Interviewer: This site mixes acidic, basic and greasy side chains across helices, strands and loops. How does an antibody pair with those charges while covering the nonpolar surface between them? The target is the bacterial UPF0235 protein SULAZ_1705.

Its sequence: MRIKVKVKPGSSKNEVKKIEENFYEVRCTTIPEKGKANDKVIELMSEYLDVPKSRIKIIKGHSSREKEIEIE

The starting antibody Fv: VH: QVQLVQSGAEVKKPGSSVKVSCKASGGSFSDSSFHWVRQAPGQGLEYLGYINLIINLINYNEKFKGRVTITADKSTSTAYMELSSLRSEDTAVYYCARREMGESEQNVIYWGQGTMVTVSS VL: DVVMTQSPLSLPVTLGQPASISCRSSQSYDASDGDNRLYWFQQRPGQSPRRLIYKGSNHDSGVPDRFSGSGSGTDFTLKISRVEAEDVGVYYCMQNYDWPRTFGQGTKLEIK

Here is the predicted structure of the unmutated complex.
């Protein structure tokens, strides 16, 4: 299944909010830096959605604040 | 405040089925996942599968695929686990656990009291 | 399936002394910020399991400070700085990196 995520890096806290069905906002404290922001998005979505990290994959928007993730 | 109450103990014959209920009270039922774990007498914990009501996902341990069915009824706030084609090695206490969606990196997990299922001829 | 191997399986401890439980996974975990999907559960005699530690090192609600979780890659540890009588029970590690979620065999902690 596929879920859209809008990322706000450099935030004051880590937080996931549901905006609408299959669309979430992810606030992370990680400063924008290749790989680290994406890893944190996966970790936060994994914890929020109760899905193992290994089953969450960013399929679009690797360098964008607007990403699409797939849960296998 | 949040409580999970499981159905009572059952004695079953080999080849039959059992359906264990897990009634939730408190919190937001639809913003939860419900996990099923069993423990044979004197043994460790074994994961059966879960139903994720947040994203409408069901996942089973492949060891039990084809014999386990996990469902939920939102109108009664009740999760279910059904195990078919029972064998003596399915004798165990069956636990449900509820994980509520928490803010960011925090979440809360609640456990039912367990349901003893005994399979004997 | 990811295999979780605990040691020791039996852990007699003198009251007030430290205890340490190891858990090794058959697969290595990489976490960008050191967090992981390794969990520790306590099951007191006759009770349902209780989560103690989530994501490797974070305390669940109401867990005493004497409990600490650590580790990365394939090697993880639960420590109790000073064992109390209420700590008697079986401790399980669990991984949530992949399907299915799997538990270690359990470590039975007893006061000697």
């Amino acid at each position: 299944m596929r879920i859209k995520v809008k990322v706000k890096p450099g935030s004051s806290k880590n937080e996931v909010k549901k905006i609408e069905e299959n669309f979430y906002e992810v606030r992370c404290t990680t400063i924008p830096e290749k790989g680290k922001a994406n890893d944190k998005v996966i970790e936060l979505m994994s914890e929020y959605l109760d899905v193992p990290k290994s089953r969450i994959k960013i399929i679009k928007g690797h360098s964008s604040r607007e990403k699409e993730i797939e849960i296998e | 405040q949040v409580q999970l109450v499981q159905s009572g103990a059952e004695v079953k014959k080999p080849g039959s089925s059992v359906k264990v209920s897990c009634k939730a009270s408190g919190g937001s039922f639809s913003d939860s996942s419900f996990h099923w774990v069993r423990q044979a007498p004197g043994q460790g914990l074994e994961y059966l599968g879960y139903i994720n009501l947040i994203i409408n996902l069901i996942n089973y341990n492949e060891k039990f695929k084809g014999r386990v069915t996990i469902t939920a009824d939102k109108s009664t706030s009740t999760a279910y686990m059904e195990l078919s084609s029972l064998r003596s090695e399915d004798t165990a206490v069956y636990y449900c656990a509820r994980r509520e969606m928490g803010e960011s990196e925090q979440n809360v997990i609640y456990w039912g009291q367990g349901t003893m299922v005994t399979v004997s001829s | 399936d990811v295999v979780m191997t605990q040691s020791p399986l039996s852990l007699p401890v003198t009251l007030g002394q430290p205890a340490s439980i190891s858990c090794r996974s058959s697969q290595s975990y990489d976490a960008s910020d050191g967090d992981n999907r390794l969990y520790w559960f306590q099951q007191r005699p006759g009770q349902s399991p209780r989560r103690l530690i989530y994501k490797g090192s974070n305390h669940d609600s109401g867990v005493p400070d004497r409990f600490s979780g650590s580790g990365s890659g394939t090697d993880f540890t639960l420590k109790i700085s000073r064992v109390e009588a209420e700590d008697v029970g079986v401790y399980y590690c669990m991984q949530n990196y992949d399907w299915p979620r799997t538990f270690g065999q359990g470590t039975k902690l007893e006061i000697k």

Designer: Every structure and outcome here is computed, with no experiment behind it. Numbering runs sequentially along each chain, without an antibody scheme.

Interviewer: Is binding gained or reduced with light-chain R101K?

Designer: Neither; predicted binding is about unchanged, so the start remains the running best. In CDR-L3, lysine keeps arginine's salt bridge to target D50 but loses its hydrogen bond to that residue's backbone. Keeping the charge pair may suffice here.

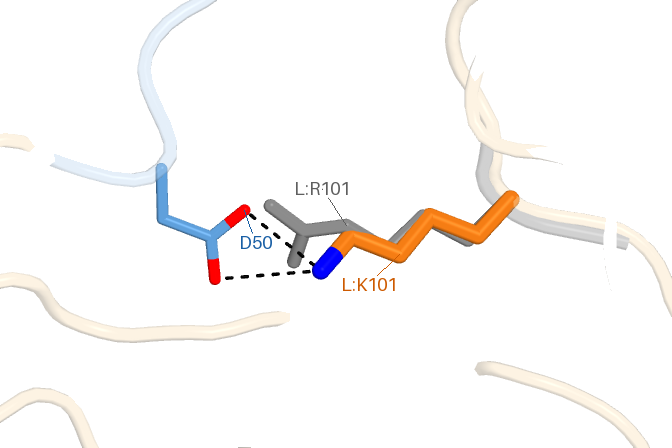
Light-chain R101K near target D50, with the old binder overlaid on the new pose, the old side chain gray, the new orange and target residues blue. Dashes in these pictures mark polar contacts in a single prediction; the text follows the consensus of the predictions, so the two can differ.

Interviewer: Does the light-chain Y97E mutant hold on as well?

Designer: Yes, about as well in the prediction, and it isn't kept. This CDR-L3 position trades a backbone hydrogen bond to target S54 for a salt bridge with target K53, perhaps an even exchange.

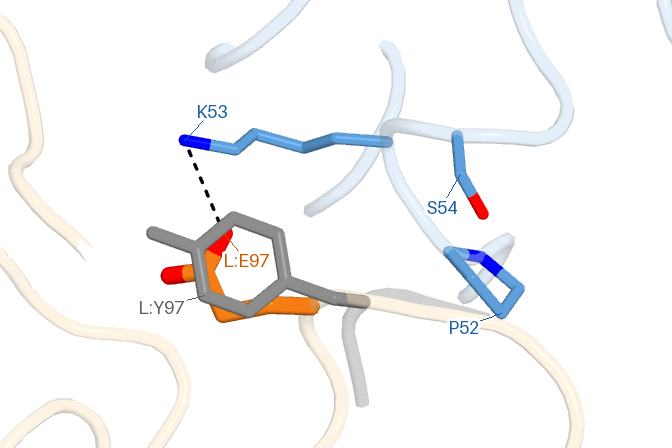
Light-chain Y97E beside target P52, K53 and S54.

Interviewer: Does heavy-chain Y50H + light-chain D98F reduce affinity?

Designer: No, modelled affinity stays level, and the start stands. In CDR-H2, histidine reproduces tyrosine's packing and hydrogen bond with target D50. In CDR-L3, phenylalanine gives up aspartate's bonds to target S54 and R55. The pose shifts, and new heavy-chain packing may compensate.

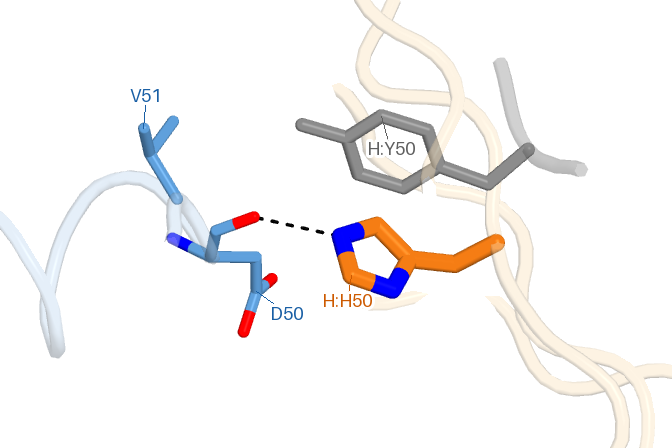
Heavy-chain Y50H beside target D50 and V51.

Interviewer: Tell me whether light-chain D30A + W99D gains or loses affinity.

Designer: It gains predicted affinity and becomes the running best. In CDR-L3, aspartate lies against target P52 and R55 as tryptophan does, and adds a salt bridge to R55. Position 30, in CDR-L1, makes no lasting contact before or after. The charge pair is a plausible cause, but neither swap is tested alone.

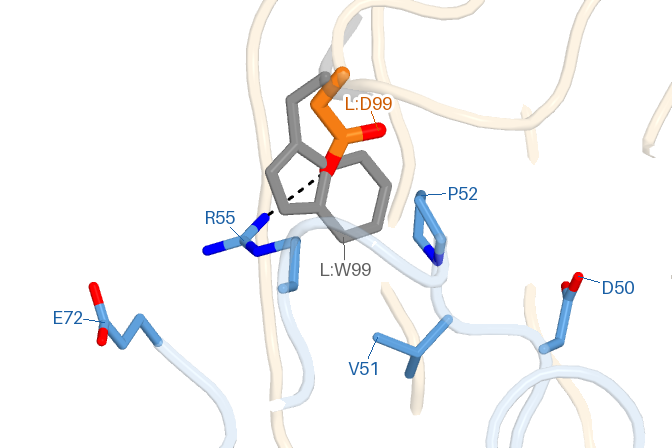
Light-chain W99D among target D50, V51, P52, R55 and E72.

Interviewer: Does light-chain D35Q give better affinity than the running best?

Designer: No, computed affinity is about equal, so aspartate stays. This CDR-L1 aspartate pairs with target K53 but sits against the like-charged target E43. Glutamine engages neither, so the lost attraction and relieved repulsion may cancel.

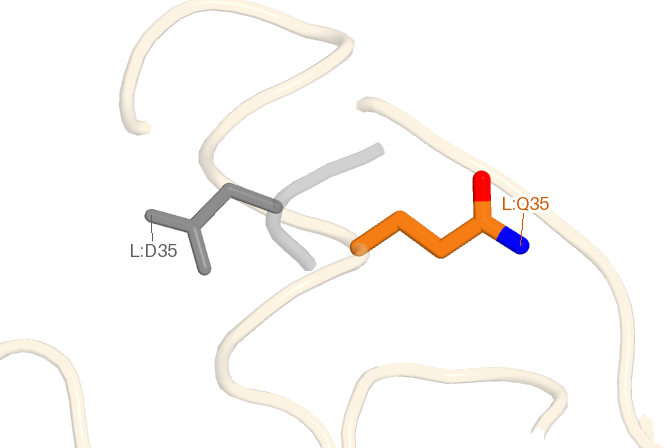
Light-chain D35Q, with the old binder overlaid on the new pose and no target residue near enough to draw.

Interviewer: Is heavy-chain S33V + light-chain D98T a gain-of-binding mutant?

Designer: No, it is predicted to be neutral and isn't adopted. In CDR-H1, valine rests against target D50 in place of serine's hydrogen bond. Threonine preserves the light chain's hydrogen bond to target S54.

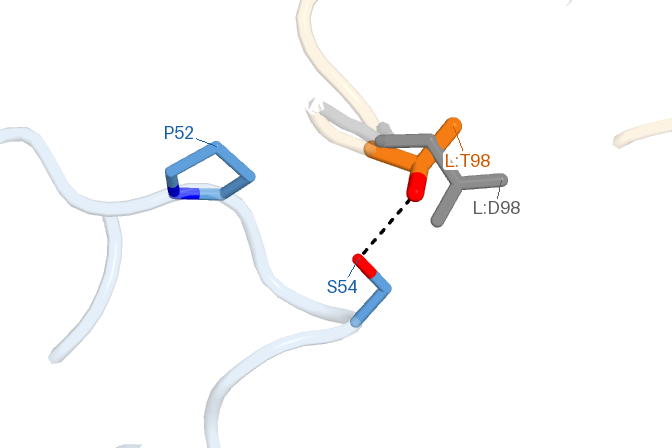
Light-chain D98T beside target P52 and S54.

Interviewer: On the current running best, is binding gained or reduced with light-chain R101K?

Designer: Reduced, in the prediction, so arginine stays. Here arginine touches target P52 and holds target D50 through a salt bridge and a backbone hydrogen bond. Lysine now keeps no stable contact, which may explain why a previously tolerated swap is costly in this background.

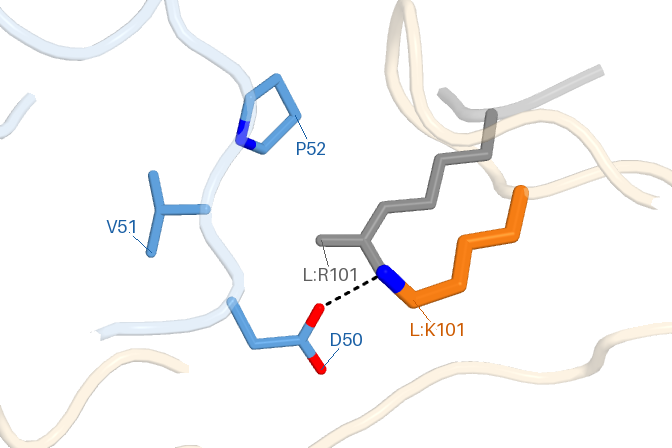
Light-chain R101K beside target D50, V51 and P52.

Interviewer: Does heavy-chain R99K + light-chain K55R still hold on as well?

Designer: No, it is expected to hold less well and is dropped. In CDR-H3, arginine bonds to both the backbone and the carboxylate of target E47, whereas lysine pairs with target D50. The CDR-L2 swap keeps a salt bridge to target E43 and adds packing against E47. Both swaps preserve charge, so side-chain shape seems to matter.

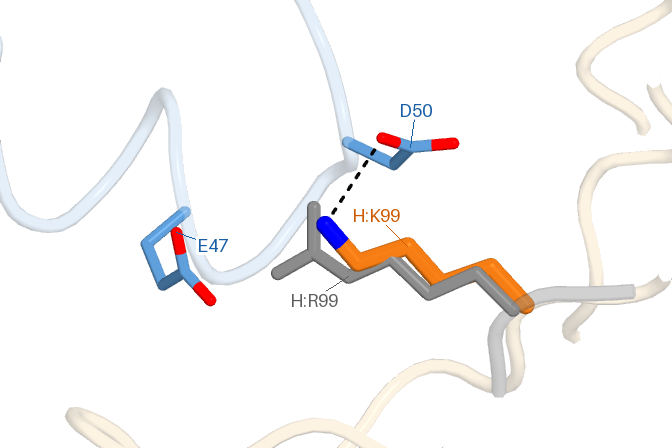
Heavy-chain R99K beside target E47 and D50.

Interviewer: Does heavy-chain S33E reduce affinity?

Designer: Yes, predicted affinity falls sharply, and serine stays. Serine hydrogen-bonds to target D50, so glutamate would probably crowd one negative charge against another. The mutant has no reliable modelled pose in which to check that.

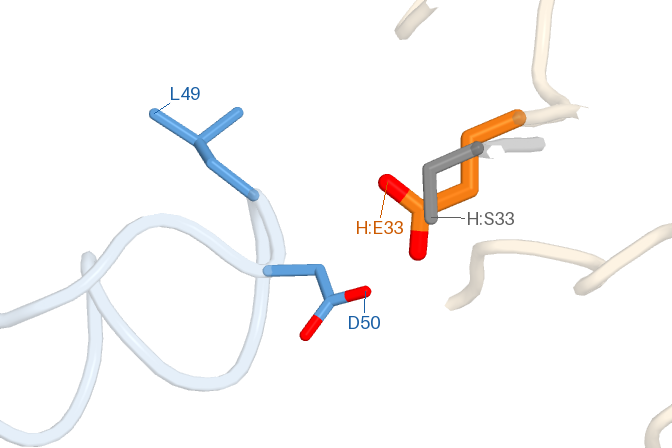
Heavy-chain S33E with target L49 and D50.

Interviewer: Tell me whether heavy-chain I55V + L57W gains or loses affinity.

Designer: It loses predicted affinity, so neither CDR-H2 swap is kept. Isoleucine covers target M1, L49, V51 and I71, while the shorter valine reaches only M1 and L49. Tryptophan leans on target R55 and E72, replacing leucine's glancing contacts. Reduced hydrophobic cover may be the cost, though tryptophan's bulk could contribute.

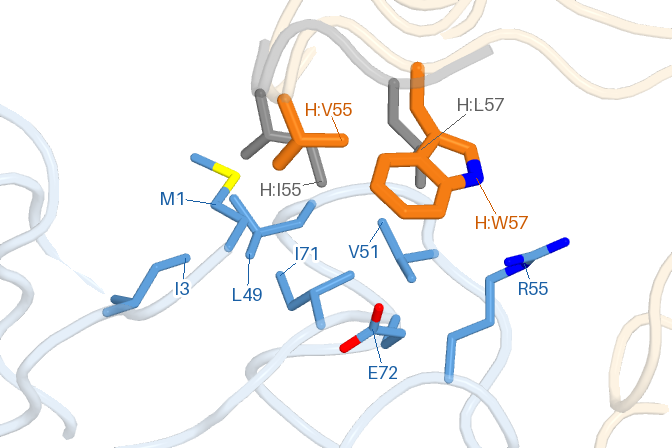
Heavy-chain I55V + L57W among target M1, L49, V51, R55, I71 and E72.

Interviewer: Does light-chain A31L + D35S improve on the running best's affinity?

Designer: No, modelled affinity is poorer, and this CDR-L1 pair is dropped. Leucine grazes target D39, where alanine has no firm contact. Serine replaces the salt bridge to target K53 with a hydrogen bond, and light-chain R37 loses its bond to the backbone of target E43. Since light-chain D35Q is tolerated, the lost charge alone seems an insufficient explanation.

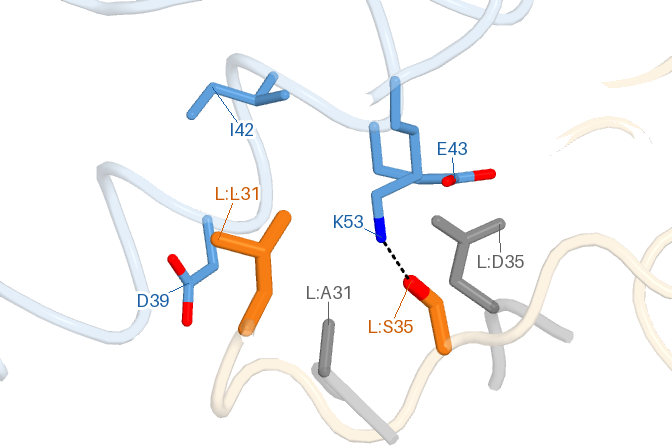
Light-chain A31L + D35S near target D39, I42, E43 and K53.

Interviewer: Should heavy-chain S33K + R99A count as a gain of binding?

Designer: No, it loses predicted binding and is set aside. Lysine bonds to the backbone of target Y48 but gives up serine's hydrogen bond to target D50. Alanine only brushes D50 and forfeits arginine's bonds to target E47. New packing elsewhere apparently fails to compensate.

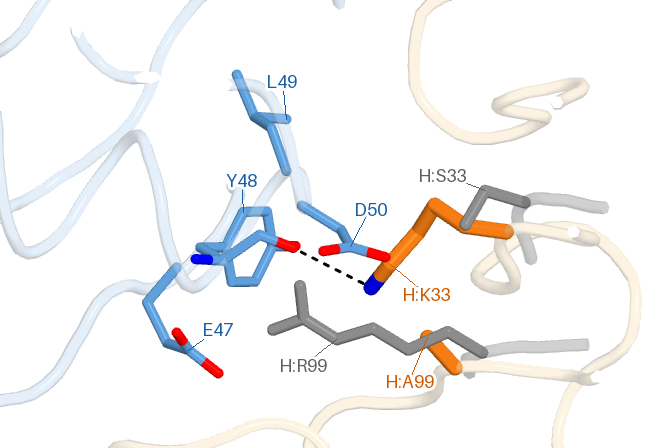
Heavy-chain S33K + R99A beside target E47, Y48, L49 and D50.

Interviewer: Is binding gained or reduced with heavy-chain I54E + light-chain D98E?

Designer: Gained, by prediction, making this the running best. In CDR-H2, isoleucine's contact with target L49 gives way to a salt bridge with target K18 and a hydrogen bond to target Y24. The light-chain glutamate loses the hydrogen bond to target S54 and merely skims the surface. The new polar contacts look responsible, but the swaps aren't separated.

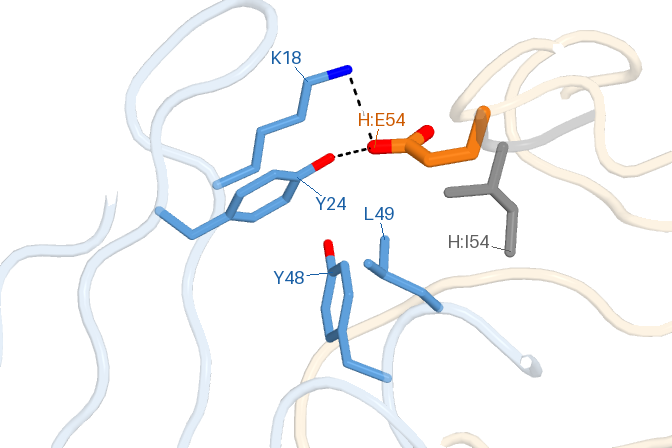
Heavy-chain I54E among target K18, Y24, Y48 and L49.

Interviewer: Does heavy-chain E103I hold on as well as that?

Designer: Yes, and even better in the prediction, so it becomes the running best. This CDR-H3 glutamate touches target K17 but lies near the like-charged target E15. Isoleucine instead nestles against target N14, L44, E47 and Y48, while the backbones of heavy-chain G102 and S104 gain hydrogen bonds to target Y48 and E47, respectively. Less repulsion and closer packing probably both help.

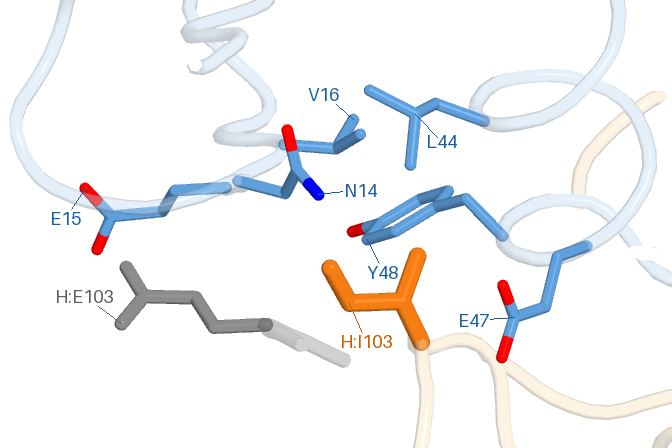
Heavy-chain E103I near target N14, E15, L44, E47 and Y48, with the old binder overlaid on the new pose.

Interviewer: Does light-chain D33N + N96S reduce affinity?

Designer: No, computed affinity is about the same, and the running best stands. In CDR-L1, asparagine just reaches target E43, where aspartate has no settled contact. In CDR-L3, serine still grazes target P52 but no longer D50. Both positions seem peripheral, although light-chain S32 loses a hydrogen bond to target E43.

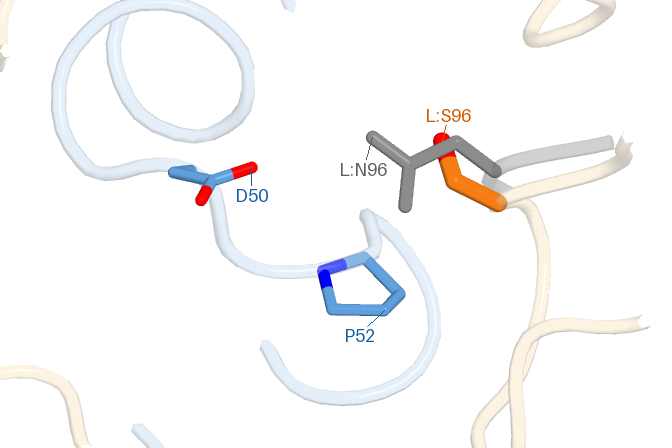
Light-chain N96S beside target D50 and P52.

Interviewer: Which design is best overall?

Designer: The one with heavy-chain I54E + E103I and light-chain D30A + D98E + W99D. It is predicted to bind far better than the start, with a confidently modelled interface.

Its sequence: VH: QVQLVQSGAEVKKPGSSVKVSCKASGGSFSDSSFHWVRQAPGQGLEYLGYINLEINLINYNEKFKGRVTITADKSTSTAYMELSSLRSEDTAVYYCARREMGISEQNVIYWGQGTMVTVSS VL: DVVMTQSPLSLPVTLGQPASISCRSSQSYAASDGDNRLYWFQQRPGQSPRRLIYKGSNHDSGVPDRFSGSGSGTDFTLKISRVEAEDVGVYYCMQNYEDPRTFGQGTKLEIK

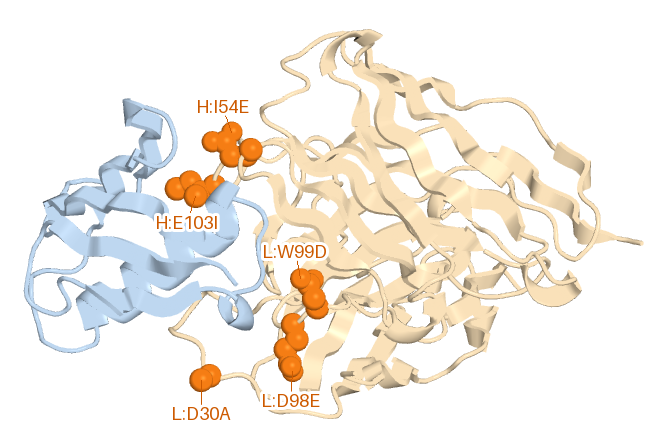
The final complex, with the target pale blue, the binder pale orange and side chains that differ from the start as orange spheres.

Interviewer: What does this target want from a binder?

Designer: The predictions favor hydrogen-bond donors and positive charge around target D50, supplied by heavy-chain S33, H35 and R99 and light-chain R101. Light-chain R37 and K55 engage the target helix bearing E43 and E47. Acidic side chains suit positions facing basic residues: light-chain 99 opposite target R55, and heavy-chain 54 opposite target K18. Isoleucine suits heavy-chain 55, over target M1, L49 and I71, and heavy-chain 103, against target L44 and Y48. Light-chain 98 appears permissive.

Above all, the predictions argue against glutamate at heavy-chain 33, beside target D50. Lysine is an unreliable substitute for light-chain R101, and the paired swaps suggest avoiding replacement of heavy-chain R99 or shortening of heavy-chain I55.